The site on this colicin D immunity protein domain-containing protein from Pasteurellaceae poses a mixed chemical problem. Its helices and loops set tyrosines and isoleucines among glutamates, amides and exposed backbone, so a binder has to cover nonpolar surface without stranding the polar groups beside it. Here the binder is a nanobody.

Target sequence: MTELLKLAIDFHNKKISVNEFQELYLDKWNGGTKGATQDEQNKEISIYYATECYNPNGIYLHNGEIDEVQLRKEIAEHLRELKLVD

Starting nanobody: QVQLQESGGGLVQAGGSLRLSCAASGSGISVYSPGWYRQAPGKQRELVAAILRRGKLEYANSVKGRFTISRDNAANTVYLQMNSLKPEDTAVYYCNVFVRYGGSPGHFYWGQGTQVTVSS

In silico complex, binder last:
Amino acid sequence: MTELLKLAIDFHNKKISVNEFQELYLDKWNGGTKGATQDEQNKEISIYYATECYNPNGIYLHNGEIDEVQLRKEIAEHLRELKLVD
Amino acid sequence: QVQLQESGGGLVQAGGSLRLSCAASGSGISVYSPGWYRQAPGKQRELVAAILRRGKLEYANSVKGRFTISRDNAANTVYLQMNSLKPEDTAVYYCNVFVRYGGSPGHFYWGQGTQVTVSS
């Protein structure tokens, strides 16, 4: 399990806030984790772009932006597909 | 649906340059986050460069200073200028776009790839 996926699991389990998660995930991103499987890398990429779409101001979302509810839903789906969460 | 067509690949000597193009087409296209990835035989696909929706440019460390991603929104085309090419840059290069409409889940679209071969 990669460092990026562990960070996503911590976010899913509410160990860190959405704004903290966005800051850490986007900062750690460097094109994919060395040694990740292809499936893990694909999900890391999908989570990166979903997280990049998150706008903390949920009232003033532009087209293509999402709020925390949608971000959590998408990340949960990605983690579930990797069998990392229920 | 978004369709992507890469072009500009080929054979080049080390130290040379190539410019890749990726033309996007399809109904209602809006290219939010275009990018280039590459895959060498027996290796995982890796990010080369991307333009994120907030304008940030991302590059793999191995290509920083040598490659430049850019886009022409009027032509719905994204480019990768590759300078100072090395044999290690040999791969199939894929363009992709990440597209999200409203708050719906986003989708990735991938081109079929263009071969780049750098000879020593």
């Amino acid at each position: 399990m990669t460092e990026l996926l562990k960070l996503a699991i911590d976010f899913h389990n509410k160990k860190i806030s959405v704004n903290e998660f966005q800051e850490l995930y986007l900062d750690k991103w460097n094109g994919g984790t060395k040694g990740a499987t292809q499936d893990e890398q694909n999900k890391e990429i999908s989570i990166y772009y979903a997280t990049e779409c998150y706008n903390p101001n949920g009232i003033y979302l532009h087209n293509g932006e999402i709020d925390e509810v949608q971000l959590r839903k998408e990340i949960a789906e990605h983690l579930r597909e990797l069998k990392l969460v229920d | 649906q978004v369709q992507l067509q890469e072009s500009g690949g080929g054979l080049v000597q080390a130290g040379g340059s190539l410019r890749l193009s990726c033309a996007a087409s399809g109904s209602g296209i809006s290219v939010y986050s275009p990018g280039w990835y590459r895959q060498a035989p027996g290796k995982q696909r890796e990010l080369v460069a991307a333009i994120l929706r907030r304008g940030k440019l991302e590059y793999a460390n191995s290509v920083k200073g040598r490659f430049t991603i850019s886009r022409d929104n009027a032509a719905n085309t994204v480019y990768l200028q590759m300078n100072s090419l090395k044999p290690e840059d040999t791969a199939v290069y894929y363009c992709n776009v990440f597209v999200r409409y409203g708050g719906s889940p986003g989708h990735f679209y991938w081109g079929q790839g263009t071969q780049v071969t750098v000879s020593s």

All structures and binding outcomes below are computed predictions, not measurements. Residues are numbered sequentially along each chain, not by an antibody scheme. Each round mutates the baseline, the best design so far, and only improvements are carried forward.

## Round 1

Note on R53S+G103P: predicted binding stays put. In CDR2, Arg53 rests against target Glu52 and Cys53 and hydrogen-bonds to the Asn63 backbone. Serine trades all this for a bond to Glu52, while the binder's Pro103 backbone bonds to target Gln70. Gains and losses may cancel.

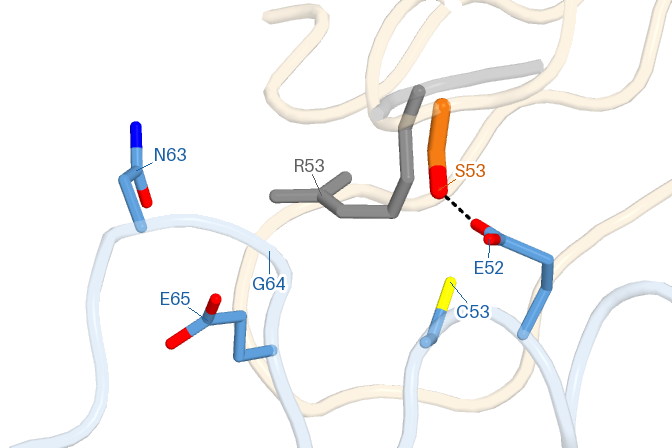
R53S near Glu52, Cys53 and Asn63, with the old side chain gray, the new one orange and target residues blue. Each close-up shows one of several predicted models, with close polar atoms joined by dashes; the discussion ignores those that don't recur across predictions.

## Round 2

The binder is changed by R53S+G103E. What follows for modelled binding is no net effect. Ser53 bonds to target Glu52 through both side chain and backbone, but Glu103 only grazes target Gln70, and binder Arg100 lifts off target Cys53 and Gly64.

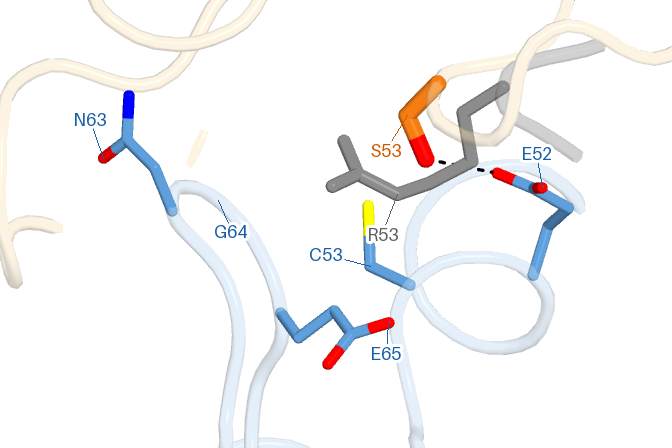
R53S beside target Glu52, Cys53 and Asn63.

## Round 3

Predicted affinity following R54T turns out essentially unchanged. Arg54 hydrogen-bonds to the backbone of target Glu52, which the shorter threonine hardly reaches. That bond appears to be worth little here.

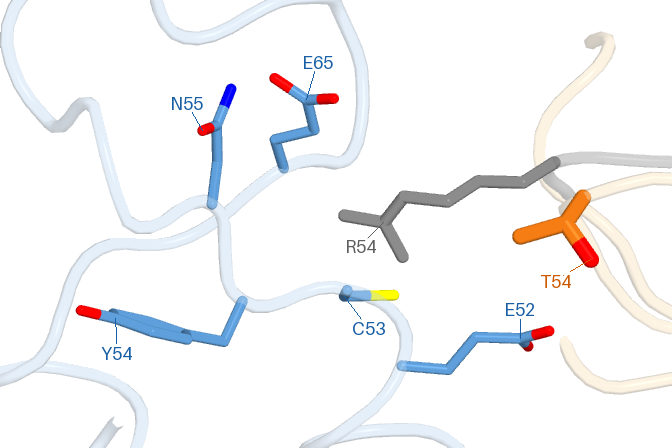
R54T near target Glu52, Cys53 and Tyr54.

## Round 4

A change is made to the binder: Y32F+G102R+G103I. The computed outcome is no real change. Arg102 loses glycine's backbone bonds to target Asn63 and Gly64, Phe32 gives up a faint contact with that asparagine, and Ile103 merely brushes target Gln70. Binder Val31 settles against target Gly64, perhaps compensating.

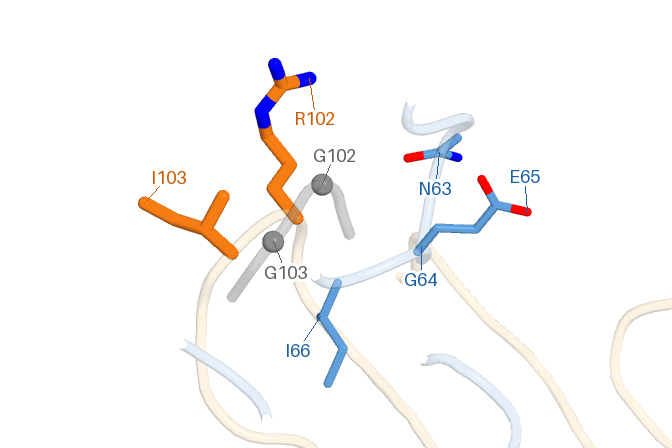
G102R+G103I beside target Asn63, Gly64 and Ile66.

## Round 5

Note on R53H+R54T: predicted binding goes up, and the pair enters the baseline. His53 keeps arginine's packing against target Glu52 and Cys53 and exchanges the Asn63 bond for one to Glu52. Binder Trp110 also meets target Asn42, although Arg100 in CDR3 loses packing.

Since R54T alone is neutral, histidine probably drives the gain, alone or with threonine. Its compact polar ring both packs against the glutamate and bonds to it, whereas arginine and serine each do only one.

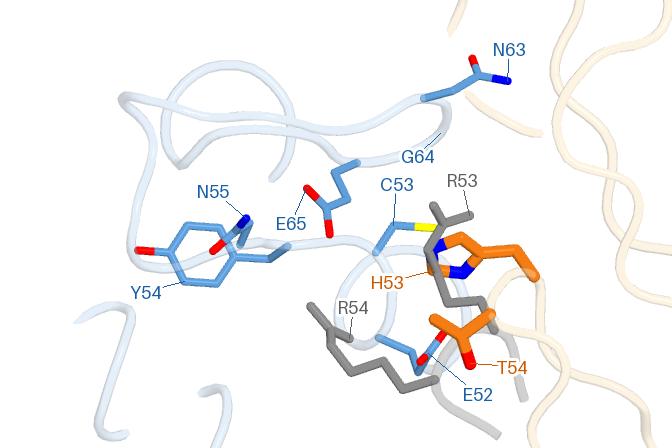
R53H+R54T near target Glu52, Cys53 and Asn63.

## Round 6

The binder is changed by L52D+F98S+P105Q. What follows for modelled binding is impairment. Leu52 covers target Tyr48, Tyr49 and Glu52; aspartate abandons both rings and brings a like charge to the glutamate, a plausible penalty. Ser98 still touches target Tyr49 but offers less surface than phenylalanine. Gln105 adds a bond to target Gln70 without rescuing the set.

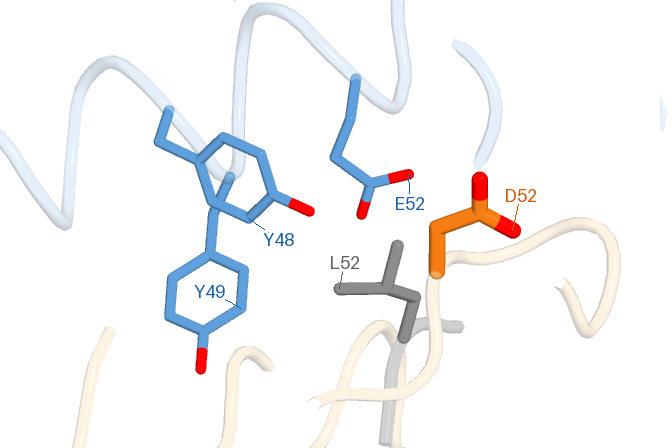
L52D beside target Tyr48, Tyr49 and Glu52.

## Round 7

Predicted affinity following A50N+S104T+P105V turns out about the same. Asn50 and the Thr104 backbone turn faint contacts into hydrogen bonds with target Tyr49 and Gln70, respectively. Val105 extends proline's contact with target Glu74 to Glu77. The new bonds may only repay the cost of displacing water.

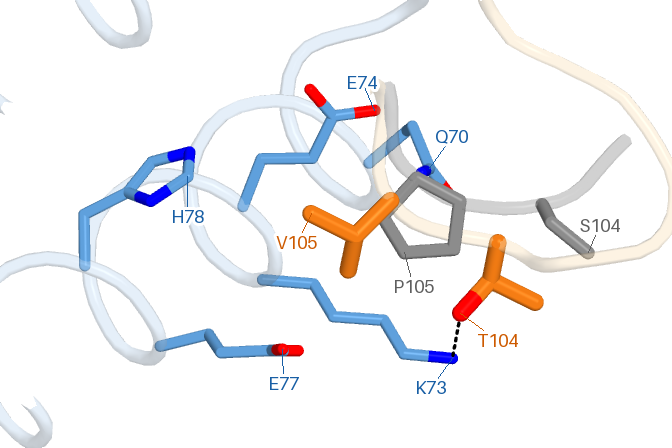
S104T+P105V near target Gln70, Glu74 and Glu77.

## Round 8

A change is made to the binder: F108L. The computed outcome is an improvement, and the baseline takes it up. In CDR3, Phe108 lies on target Ile45 and Tyr49, while leucine lies on Ile45 and Asn42. Binder Phe98 gains contact with target Ser46, and the binder's Gly103 backbone bonds to target Gln70. The smaller, branched side chain seems to let the loop seat better.

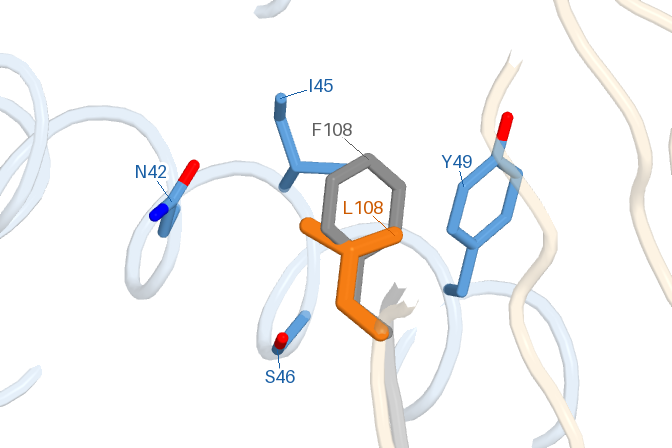
F108L among target Asn42, Ile45, Ser46 and Tyr49.

## Round 9

Note on P34G+T54K+P105V: predicted binding goes up, and all three are kept. Where Thr54 hardly reaches the target, Lys54 bonds to the backbones of target Glu52 and Tyr54 and lies against Glu52, Cys53 and Glu65. A long, positive side chain plausibly suits this acidic patch, although the original arginine does no better than threonine.

Val105 spreads beyond target Glu74 to Lys73 and Glu77. Binder Gly34 remains marginal, but framework Tyr37 gains a bond to target Tyr49. The credit cannot be divided among the mutations.

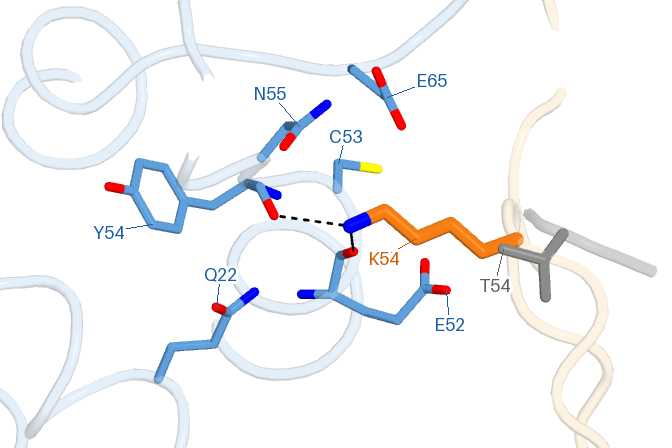
T54K near target Glu52, Cys53, Tyr54 and Glu65.

## Round 10

The binder is changed by S104A, with no net effect on modelled binding. Alanine loses serine's backbone bond to target Gln70 and only skims Gln70 and Glu74, suggesting that the bond is dispensable.

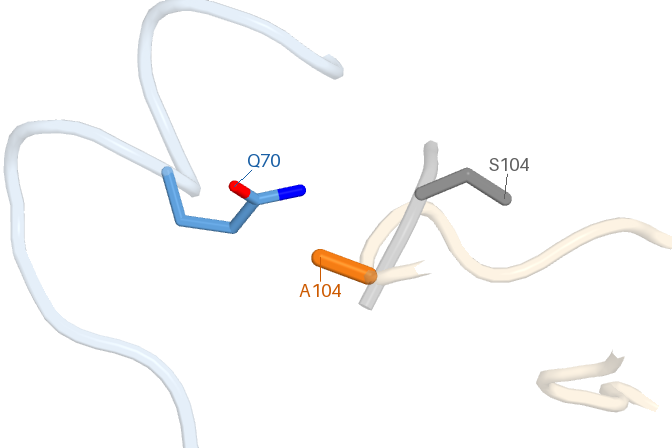
S104A beside target Gln70.

## Round 11

Predicted affinity following N96E+R100W+L108H turns out far lower. No reliable complex emerges, so only the old contacts offer clues. Asn96 bonds to target Tyr49, Arg100 pairs with target Glu74, and Leu108 covers target Asn42, Ile45 and Tyr49. Adding charge, bulk and polarity at these respective positions may be more than CDR3 can accommodate.

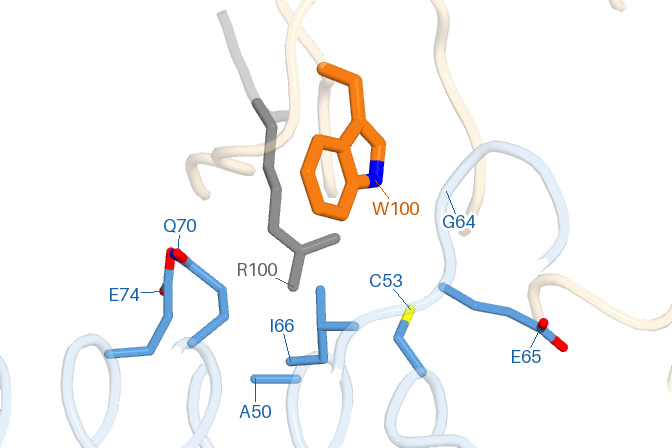
R100W with target Cys53, Gly64, Ile66 and Glu74.

## Round 12

A change is made to the binder: G35K+K56R. The computed outcome is a steep decline, again without a trustworthy bound structure. In the baseline, Gly35 just brushes target Tyr49, and Lys56 target Tyr48. There may be no room for lysine in glycine's place, but these faint contacts cannot establish the cause.

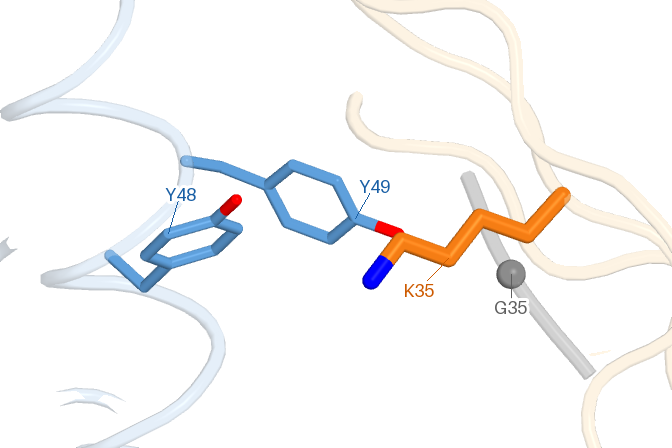
G35K with target Tyr48 and Tyr49.

## Round 13

Note on G34D+E58Q+R100E: predicted binding goes down. Glu100 loses arginine's salt bridge to target Glu74 and its bond to the Gly64 backbone. Gln58 preserves a bond to target Tyr48, and Asp34, like glycine, hardly meets target Tyr49. Placing new carboxylates near an acidic surface is a likely cost.

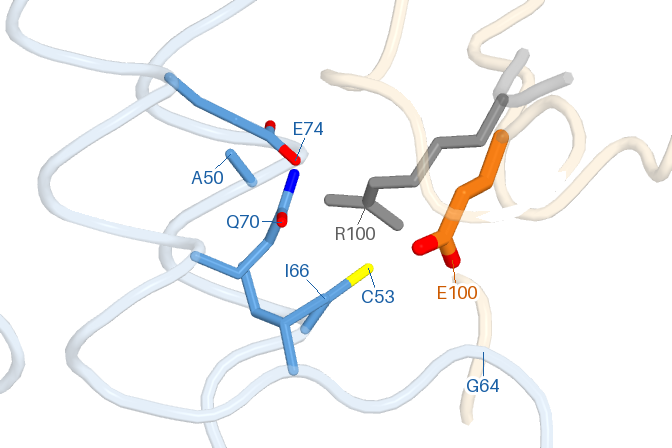
R100E near target Gly64, Ile66 and Glu74.

## Round 14

The binder is changed by N96V. What follows for modelled binding is impairment. Asn96, at the base of CDR3, both touches and hydrogen-bonds to target Tyr49. Valine's side chain cannot make that bond and scarcely meets the ring, and binder Tyr37 loses its bond to the same tyrosine. This suggests that Tyr49 needs polar partners as well as nonpolar cover.

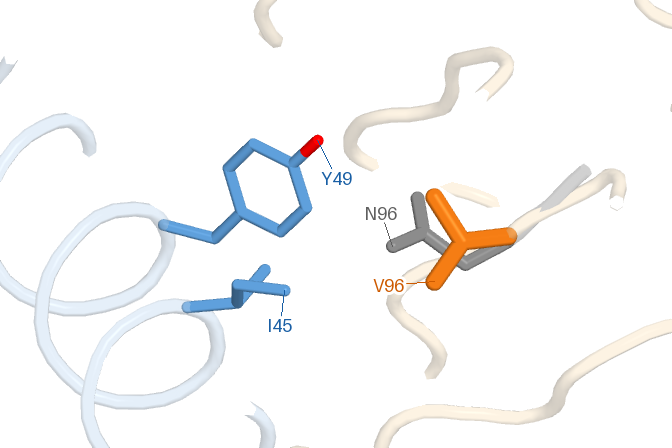
N96V beside target Ile45 and Tyr49.

## Round 15

Predicted affinity following L52Y+N96Y+F98Y turns out lower. Tyr52 adds a bond to target Trp29, Tyr96 keeps one to target Tyr49, and Tyr98 trades packing on target Ala50 for a bond to Glu74. However, framework contacts rearrange, and binder Tyr37 again loses its bond to target Tyr49. Three larger side chains may crowd that ring.

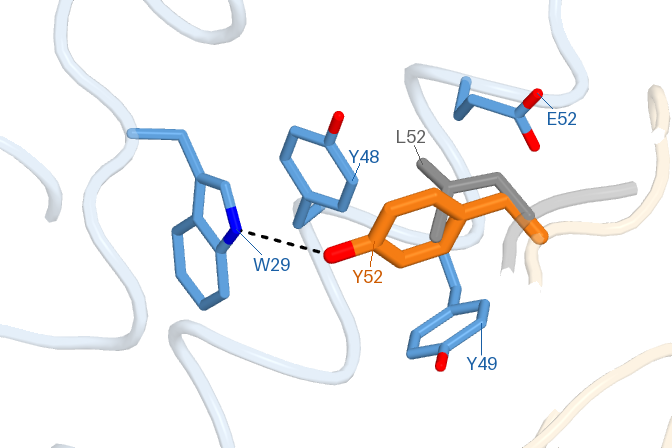
L52Y among target Trp29, Tyr48, Tyr49 and Glu52.

## Round 16

A change is made to the binder: K56R+S104A. The computed outcome is no appreciable change. Arg56 goes beyond lysine's faint contact to bond with target Tyr48 and the Leu26 backbone, while Ala104 again loses the bond to target Gln70. The contacts do not explain the lack of gain, but tolerance of K56R points to G35K as the problem in round 12.

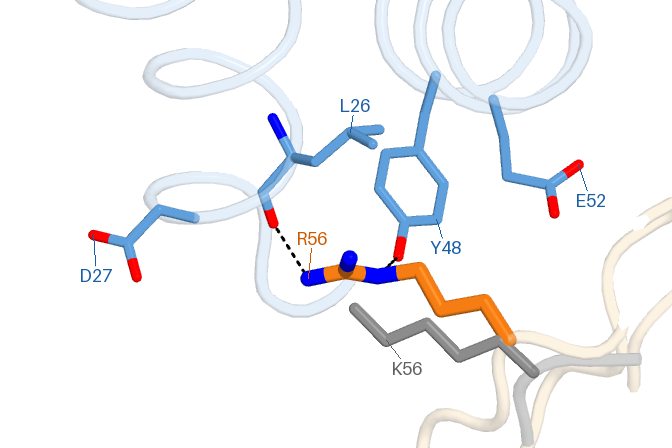
K56R near target Leu26, Tyr48 and Glu52.

## Round 17

Note on R100G+S104G: predicted binding goes up, giving a new baseline. Gly100 surrenders the salt bridge to target Glu74 and the bond to Gly64, and Gly104 drops the bond to target Gln70. In exchange, binder Phe98 reaches target Cys53, and binder Gly103 bonds backbone to backbone with target Gly64. Glycine's small size and freedom may allow a loop fit worth more than the salt bridge, though neither mutation is tested alone.

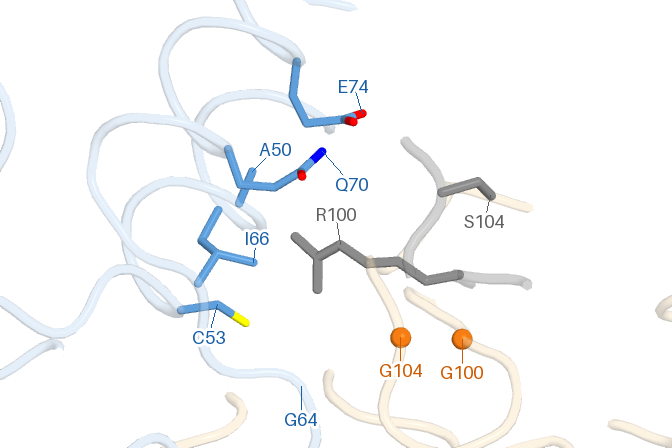
R100G+S104G near target Cys53, Gly64, Gln70 and Glu74.

## Round 18

The binder is changed by L52A+V105I, with no net effect on modelled binding. Ala52 lets go of target Tyr48 and Tyr49, and Ile105 of target Ile66 and Gln70. New backbone bonds from binder Gly34 and Gly35 to target Tyr49 may offset these losses. The baseline stands.

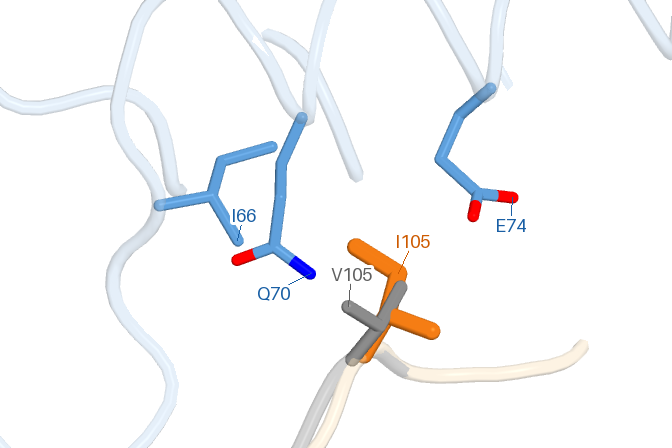
V105I beside target Ile66, Gln70 and Glu74.

## The resulting design

The best design comes from round 17 and is predicted to bind far better than the start. Its net mutations are P34G+R53H+R54K+R100G+S104G+P105V+F108L.

Final nanobody: QVQLQESGGGLVQAGGSLRLSCAASGSGISVYSGGWYRQAPGKQRELVAAILHKGKLEYANSVKGRFTISRDNAANTVYLQMNSLKPEDTAVYYCNVFVGYGGGVGHLYWGQGTQVTVSS

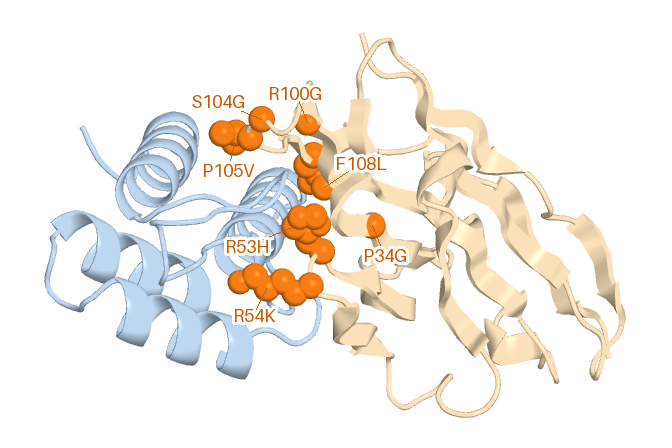
The final complex, with the target pale blue, the binder pale orange and side chains that differ from the start as orange spheres.

## What this target wants

The predictions favor surrounding target Tyr49 with both nonpolar cover and hydrogen bonds. Binder Phe98, Leu108 and the more replaceable Leu52 supply the cover, while Tyr37 and Asn96 supply the bonds. Around target Glu52 and Cys53, they favor a polar ring at binder position 53 and, as part of a combined change, lysine at 54. In CDR3, they favor a glycine-rich stretch that can meet the target Gly64 backbone, with binder Val105 resting on target Ile66, Gln70 and Glu74.

They disfavor valine at binder position 96, along with combinations that put lysine at 35, crowd target Tyr49 with larger rings, or bring new acidic side chains toward the target's glutamates. Extra hydrogen bonds often leave predicted binding unchanged, so each is best judged by what happens to the fit around it.